# Reshaping a minibinder against precorrin-6y methyltransferase

The target was precorrin-6y methyltransferase from the Terrabacteria group, possibly a single domain of it: MLTLAALAPRPGQRLWDVGAGSGAIAVQWCRSWPGCTAVAFERDERRRRNIGFNAAAFGVSVDVRGDAPDAFDDAARPSVIFLGGGVTQPGLLEACLDSLPAGGNLVANAVTVESEAALAHAYSRLGGELRRFQHYLGEPLGGFTGWRPQLPVTQWSVTKR

The starting design was a 63-residue minibinder with three helices: HKRSEERKRKVIRIVKKFFKKNGLEFTEEVESTIEKLVRDNPDDDDDEDIEDFIEFFYEMYTQ

Backbone model:
């Protein structure tokens, strides 16, 4: 929900979901507005198959491609990019930014110290917005209620000039 | 048929437990999605697909 809000889908836009994993972001994007489309890039064949299944179960179609950035050349061009993983991969962030038109948006999430450092560095170079959020789930703790923290997420967003 | 119904019950149980644990409402839309999963993968003995599906729901509701 917070990530989709940062992506700010508008009718007719195309998303690249880079390191798509389960395809959740691509599916949420395609369900946002009529004409919203997505290309999902995922290196793992099993996950690519599951993205297709998950999309169909939610009544949408996602164009599922192989590993980024190699698969970028043949994919329809985006106005928005989500980088959900691989920000530490040399050249990947640059390839994503190069693929955006002027005025296009990139949102990147990080859950490791190494990837967070890469986002902080990108933020210091390129500006944009840097956010951090964390969910806590209430759960039984003896006769009381305790908090179980989830991994914090660092999120960087930027508009290409 | 028998494996399909057993798998359906297993997935529903796991997803309901996840939804309860995370304070999420288990809706008819979620149940319908699970039925599509089981129907479209009727003879899958690999629990990794079920775990990937649970990861998908987790990401849909926490990301």
């Amino acid at each position: 929900m917070l990530t989709l809000a940062a992506l700010a889908p508008r009718p007719g836009q195309r998303l690249w979901d880079v390191g798509a994993g389960s395809g959740a972001i691509a599916v949420q994007w395609c369900r946002s507005w009529p004409g919203c489309t997505a290309v999902a890039f995922e290196r793992d064949e099993r996950r690519r198959r599951n993205i297709g299944f998950n999309a169909a179960a939610f009544g949408v179609s996602v164009d599922v491609r192989g590993d980024a950035p190699d698969a970028f050349d043949d994919a329809a061009r985006p106005s928005v990019i989500f980088l959900g993983g691989g920000v530490t991969q040399p050249g990947l962030l640059e390839a994503c930014l190069d693929s955006l038109p002027a005025g296009g948006n990139l949102v990147a999430n990080a859950v490791t110290v190494e990837s967070e450092a890469a986002l902080a560095h990108a933020y210091s170079r390129l500006g944009g917005e840097l956010r951090r959020f964390q969910h806590y789930l209430g759960e039984p703790l003896g006769g009381f209620t305790g908090w179980r923290p989830q991994l914090p997420v660092t999120q960087w967003s930027v508009t290409k000039r | 048929h028998k494996r399909s119904e057993e798998r359906k019950r297993k997935v529903i149980r796991i997803v309901k437990k996840f939804f309860k644990k995370n304070g999420l409402e288990f809706t008819e839309e979620v149940e319908s999605t699970i039925e599509k999963l089981v129907r479209d993968n009727p003879d899958d003995d690999d629990d990794e697909d079920i775990e990937d599906f649970i990861e998908f729901f987790y990401e849909m509701y926490t990301q």

The site on the target combined a hydrophobic patch (Ala24, Val27, Phe53, Ala57 and Phe58) with the polar Ser22, Gln28 and Asn50 and the positively charged Arg46 and Arg47. It also took in the N-terminal residues and a region of strands and loops that included His135, Leu137 and Arg148.

All structures and binding outcomes here were computed, not measured. Each trial modified the parent sequence, the best design up to that point, and substitutions were carried forward only when the prediction improved.

## Trial 1: E55R

E55R reversed a charge in the binder's third helix. The starting design could not be placed reliably on the target, so Glu55 had no assignable contacts. With E55R installed, the design was predicted to be about an equivalent binder. Its placement remained uncertain, leaving no interface to interpret.

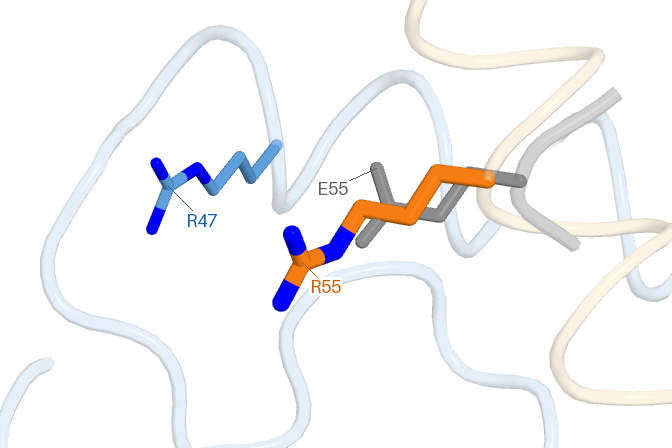
E55R beside target Arg47, with the old side chain in gray, the new one in orange and the target in blue. In every panel, a dashed line is a polar contact in that particular model; the description keeps to bonds found in a majority of the models.

## Trial 2: I34V and L37K

In the second helix, I34V trimmed a hydrophobic side chain and L37K added a positive charge. Neither original residue had dependable contacts. The pair was affinity-enhancing in the model and entered the parent sequence.

The binder now had a defined position. Lys37 hydrogen-bonded to target Asn50 and lay against Phe53, despite the nearby positive charge of Arg49, while Val34 made no consistent contact. Lysine may suit this spot because its hydrocarbon stem can cover a ring while its tip reaches a polar partner, though neither substitution was tested alone.

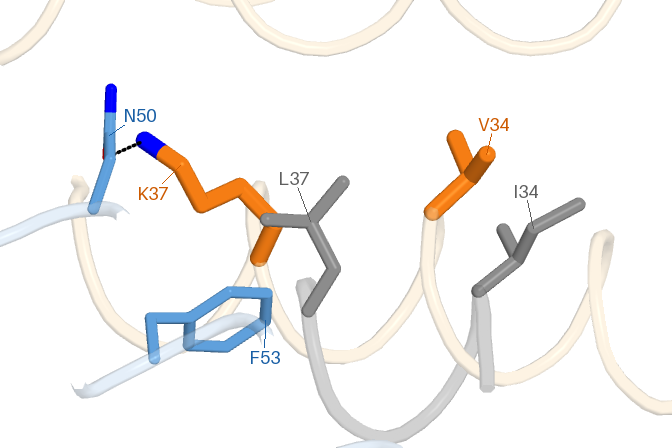
L37K and I34V with target Asn50 and Phe53.

## Trial 3: E29Y

E29Y replaced a second-helix glutamate that formed a salt bridge with target Arg31 and rested on Phe58. The binder's predicted hold on the target loosened. Tyr29 still met Phe58, but the salt bridge disappeared, as did the backbone hydrogen bond between binder Lys21 and target Arg148. In this background, the ring apparently did not repay those losses.

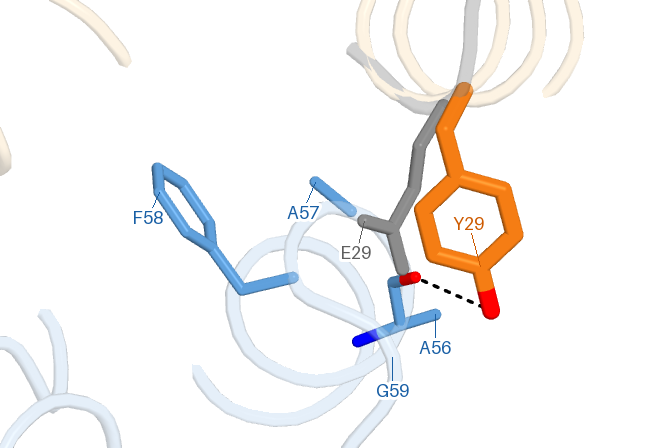
E29Y near target Ala57 and Phe58, with the old binder overlaid on the new pose.

## Trial 4: E48I and E55L

E48I and E55L made two third-helix acids hydrophobic. Glu48 had leaned on target Arg46 and shared a backbone hydrogen bond with it, while Glu55 had touched Ser22 and formed a salt bridge with Arg47. In silico, this looked like a downgrade. The binder no longer had a reliable placement, plausibly because it had lost charge complementarity with the arginines.

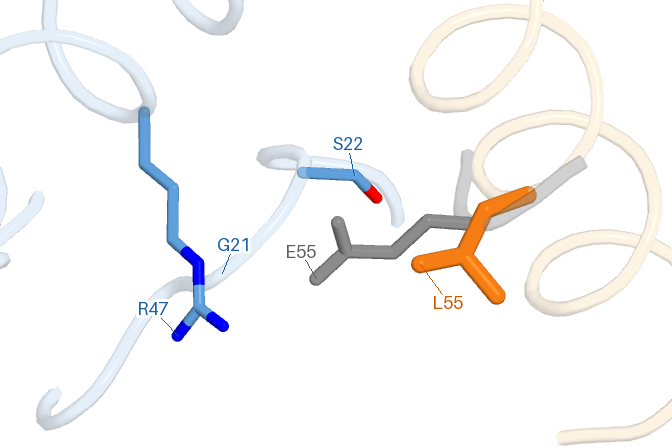
E55L with target Gly21, Ser22 and Arg47.

## Trial 5: T62L

T62L changed a residue at the end of the third helix that only grazed target Phe133 and His135. The model indicated improved binding, and Leu62 joined the parent sequence.

The leucine itself just brushed target His135 and Gln150. Elsewhere, binder Met60 gained contact with target Phe58, and binder Phe56 lost contact with target Val27. The benefit may have come from the helix settling differently, since the direct contacts explain little.

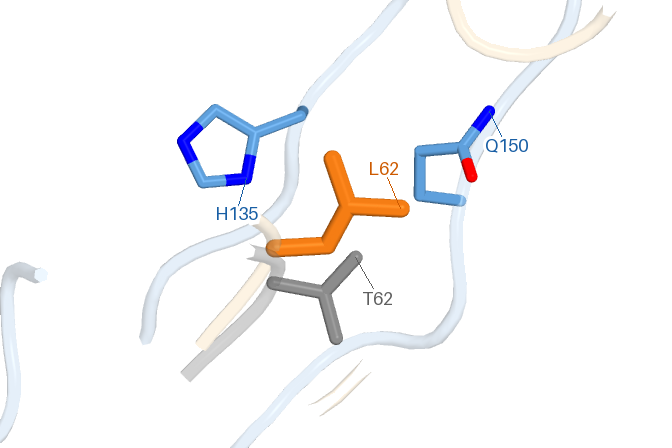
T62L with target His135 and Gln150.

## Trial 6: D40F

D40F put an aromatic ring in the second helix, where Asp40 had no persistent target contact. The modelled complex was weaker. Phe40 reached target Phe53, but binder Phe57 parted from target Phe58, and binder Met60 from target Ala24. The added contact may have come at the expense of the existing fit.

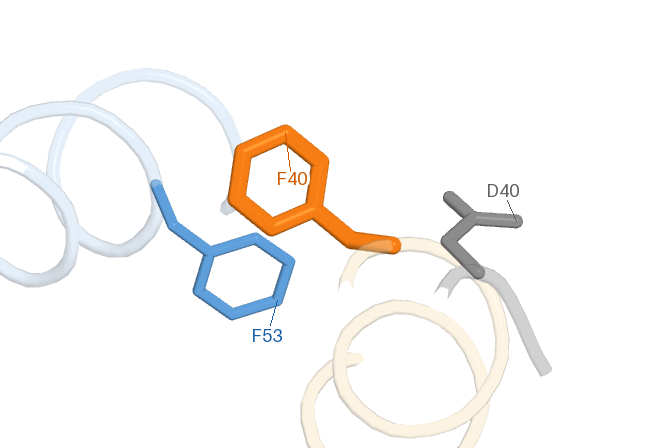
D40F with target Phe53.

## Trial 7: G23I and Q63V

G23I altered a loop glycine that lightly touched target Leu137. Q63V altered the binder's terminal residue, which hydrogen-bonded backbone to backbone with target Met1, Leu2 and Thr3 and sat against Val153. With both installed, the design was predicted to be a far inferior binder.

Ile23 had no lasting contact, and Val63 kept the backbone bonds but left Val153. Binder Asp52 lost its hydrogen bond to target Asn50, although binder Thr33 and Leu62 gained contacts with Phe58 and His135, respectively. The loop may have needed glycine's flexibility, but either substitution could have been responsible.

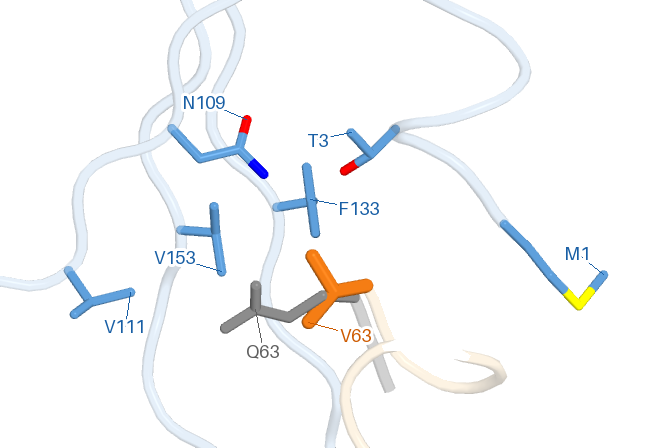
Q63V with target residues including Met1, Thr3 and Val153.

## Trial 8: E29A, T33L and E48W

E29A, T33L and E48W were made together. Glu29 had engaged target Arg31 and Phe58, Thr33 had rested on Phe53 and Ala57, and Glu48 had skimmed Arg46. The combination was computed to be strongly affinity-reducing.

Ala29 lost both partners, Leu33 met Ala57 and Phe58 but not Phe53, and Trp48 lay against Arg46 with a backbone hydrogen bond. Binder Phe57 also came off target Phe58. Poorer coverage of the hydrophobic patch and the missing salt bridge were both plausible causes.

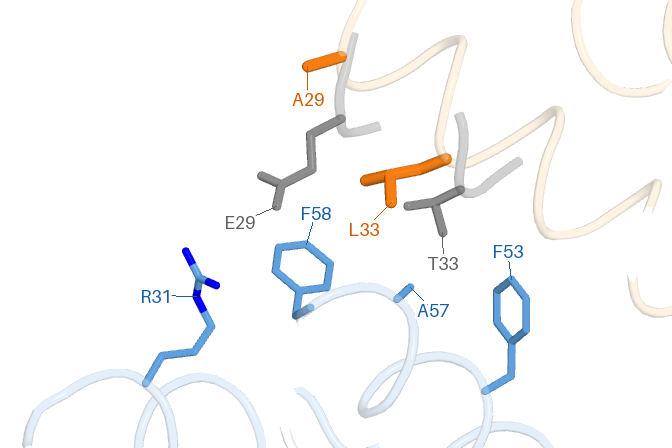
T33L and E29A with target Arg31, Phe53, Ala57 and Phe58.

## Trial 9: T33I

T33I replaced the same threonine over target Phe53 and Ala57. The predicted hold tightened, and the substitution was kept.

Ile33 retained both contacts and added Phe58. Isoleucine preserves threonine's branched shape while being larger and nonpolar, which probably suited this patch. The gain came even though binder Lys36, Asp52 and Phe57 lost their respective interactions with target Phe53, Asn50 and Phe58, in the case of Asp52 a hydrogen bond.

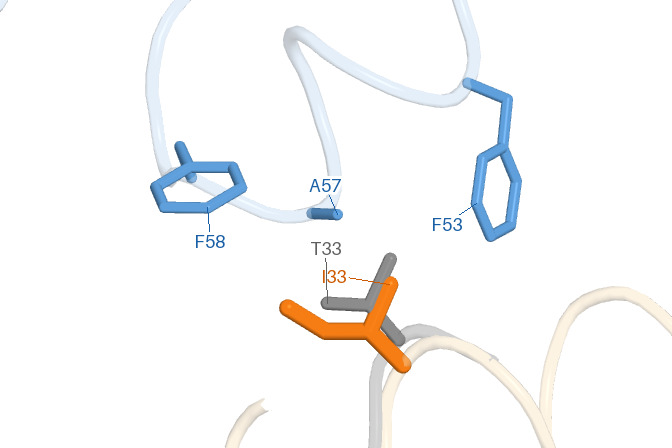
T33I with target Phe53, Ala57 and Phe58.

## Trial 10: R9E, K21E and R39E

R9E, K21E and R39E reversed charges in the first two helices. Only Lys21 had consistently touched the target, through packing and a backbone hydrogen bond with Arg148. Computationally, this looked like a wash, and the parent sequence stayed. Glu21 kept only the hydrogen bond and formed no salt bridge, suggesting that these charges mattered little to the interface.

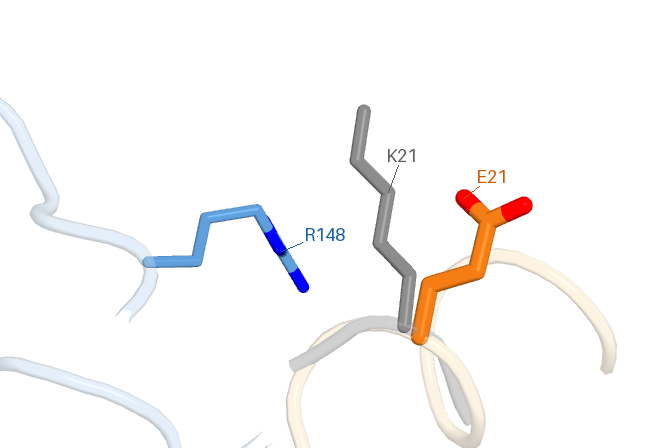
K21E with target Arg148.

## Trial 11: E29F, E48Q and E59D

E29F, E48Q and E59D each replaced a glutamate. By now Glu29 had no stable target contact, while Glu48 lay against target Arg46 and Glu59, in the third helix, hydrogen-bonded to Ser22. The model showed improved binding, and all three were carried forward.

Phe29 settled against target Phe58, and Gln48 and Asp59 preserved their predecessors' contacts. Binder Lys36 regained Phe53 and Asp52 regained its hydrogen bond to Asn50, although Gln63 lost its bonds to Thr3. Unlike in trial 3, a ring at position 29 had no salt bridge to displace. That may have helped, but the credit belongs to the set.

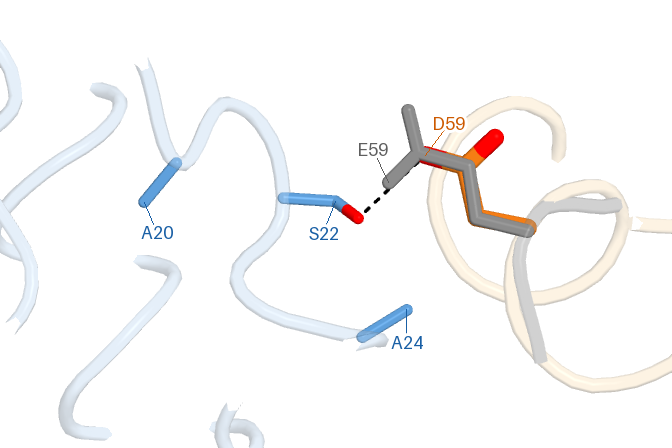
E59D with target Ala20, Ser22 and Ala24.

## Trial 12: D40F and Q63N

D40F was paired with Q63N. Asp40 had no regular target partner, and Gln63 bonded backbone to backbone with target Met1. The predicted complex was much weaker. Phe40 met target Phe53 and Asn63 kept the Met1 bond, so the contacts did not explain the drop.

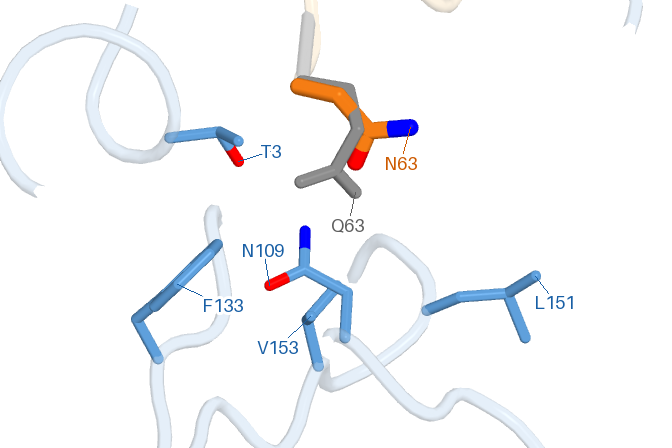
Q63N with target residues including Thr3, Phe133 and Val153.

## Trial 13: D40F and D45E

D40F was combined with D45E, which lengthened an acid in the loop before the third helix. Neither aspartate had consistently touched the target. The result was predicted to be a far inferior binder. Neither new residue made steady contact either, leaving no visible cause at the interface.

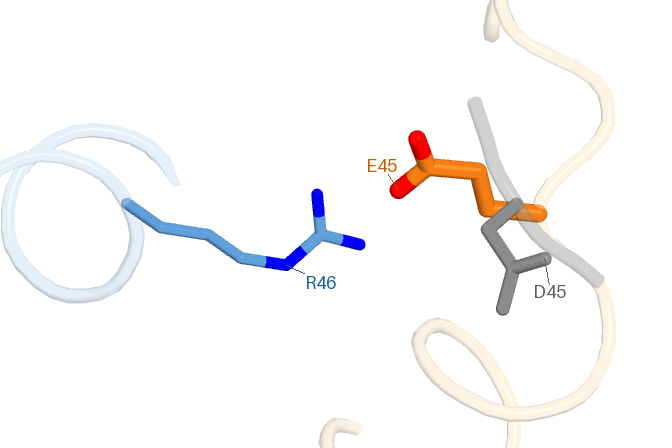
D45E with target Arg46.

## Trial 14: D40F

D40F was made alone in the current parent sequence, where Asp40 still lacked a target partner. It was sharply affinity-reducing in the model, even though Phe40 reached target Phe53.

This substitution was therefore enough to account for the previous two results. Asp40 might support the end of its helix or offer long-range attraction to the target's arginines, but the contacts established neither.

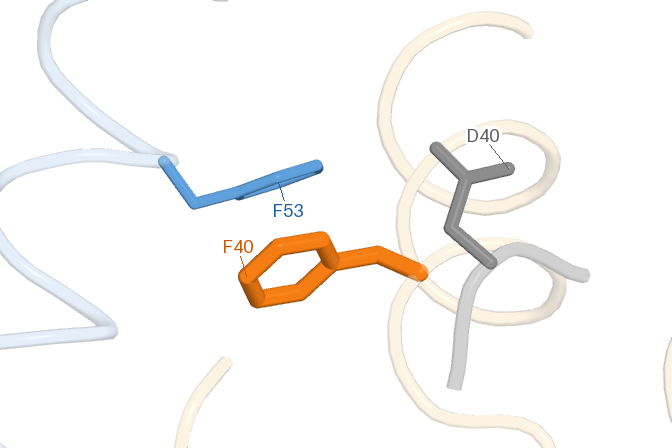
D40F beside target Phe53.

## Trial 15: Q63H

Q63H replaced the terminal glutamine, whose backbone bonded to that of target Met1. The computed hold was essentially unchanged, so Gln63 stayed. His63 kept the bond, and binder Asp59 gained a backbone hydrogen bond with target Gln28. A backbone interaction needs no particular side chain, which probably explains why this one survived valine, asparagine and histidine alike.

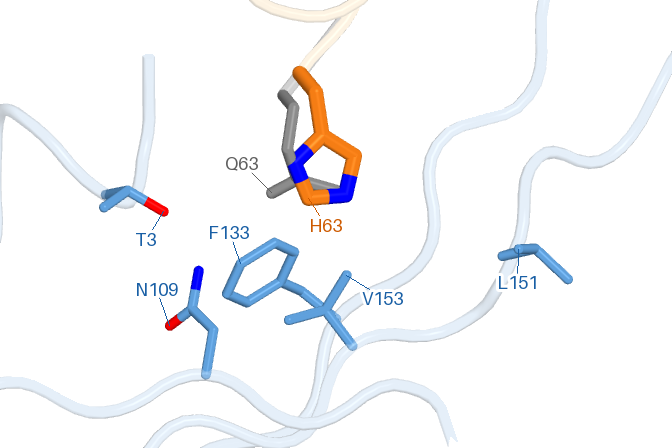
Q63H with target residues including Thr3, Phe133 and Val153.

## Trial 16: D40F and M60L

D40F was joined by M60L in the third helix. Asp40 had no steady contact, whereas Met60 nestled among target Ala24, Val27, Gln28 and Phe58. In silico, this looked like a major downgrade.

Phe40 again met Phe53. Leu60 lost Val27 but kept the other partners and added a backbone hydrogen bond with Gln28, and binder Gln63 recovered its bonds to target Thr3. Given trial 14, D40F was the likely cause.

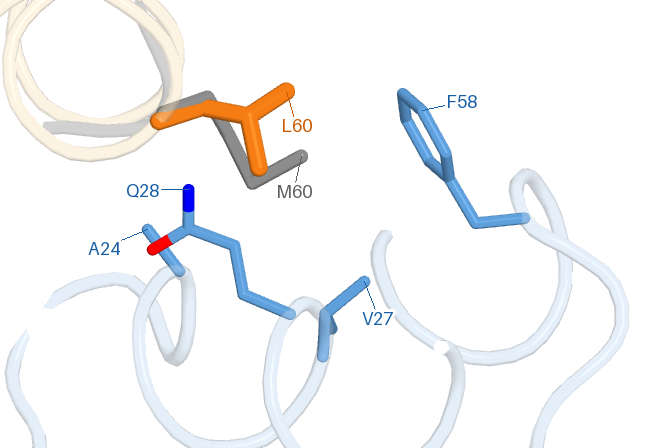
M60L with target Ala24, Val27, Gln28 and Phe58.

## Trial 17: M60L

M60L alone replaced the methionine that touched target Ala24, Val27, Gln28 and Phe58. Modelled binding was about the same, and Met60 was retained. Leu60 and Gln63 behaved as in trial 16, so the added backbone bonds may have offset the lost Val27 contact. This further implicated D40F in that trial's decline.

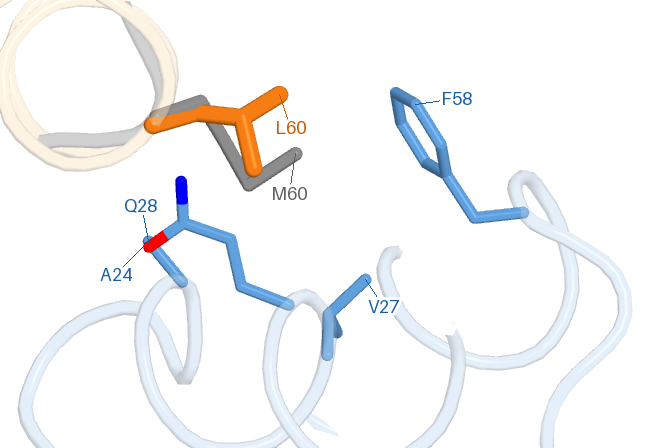
M60L beside target Ala24, Val27, Gln28 and Phe58.

## The final design

The best design came from trial 11 and carried E29F, T33I, I34V, L37K, E48Q, E59D and T62L: HKRSEERKRKVIRIVKKFFKKNGLEFTEFVESIVEKKVRDNPDDDDDQDIEDFIEFFYDMYLQ

It was predicted to bind far better than the starting design, with a confidently modelled interface.

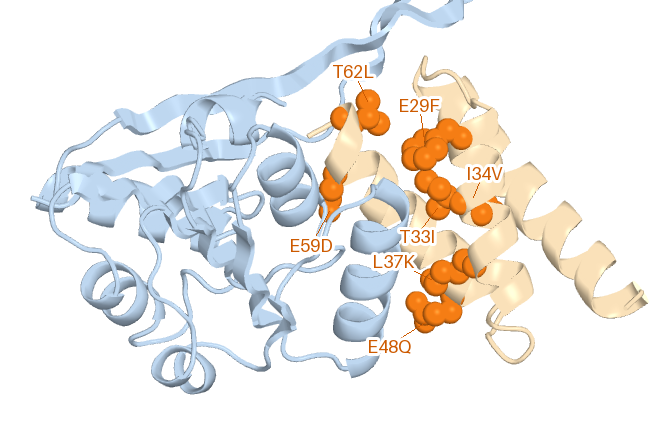
The final complex, with the target in pale blue, the binder in pale orange and side chains that differ from the start as orange spheres.

## What this target wants from a binder

The predictions favored nonpolar coverage of the target's hydrophobic patch. Binder Phe29, Ile33, Phe56 and Met60 converged on target Phe58, while Ile33, Lys36 and Lys37 covered Phe53. Isoleucine at position 33 and leucine at 62 each helped on their own, and position 60 accepted either methionine or leucine.

Around that patch, the models favored polar partners. Binder Asp52 and Glu55 formed salt bridges with target Arg46 and Arg47, Lys37 and Asp52 hydrogen-bonded to Asn50, and an acid at position 59 bonded to Ser22. At the edges, binder Lys21, Tyr58 and Gln63 made backbone-mediated hydrogen bonds with target Arg148, Leu151 and Met1, respectively, and positions 21 and 63 tolerated some variation.

The predictions argued most clearly against replacing binder Asp40 with phenylalanine, even when the ring gained a contact. Less certainly, they also discouraged making positions 48 and 55 hydrophobic together, combining branched residues at 23 and 63, and giving up Glu29 while it still held a salt bridge.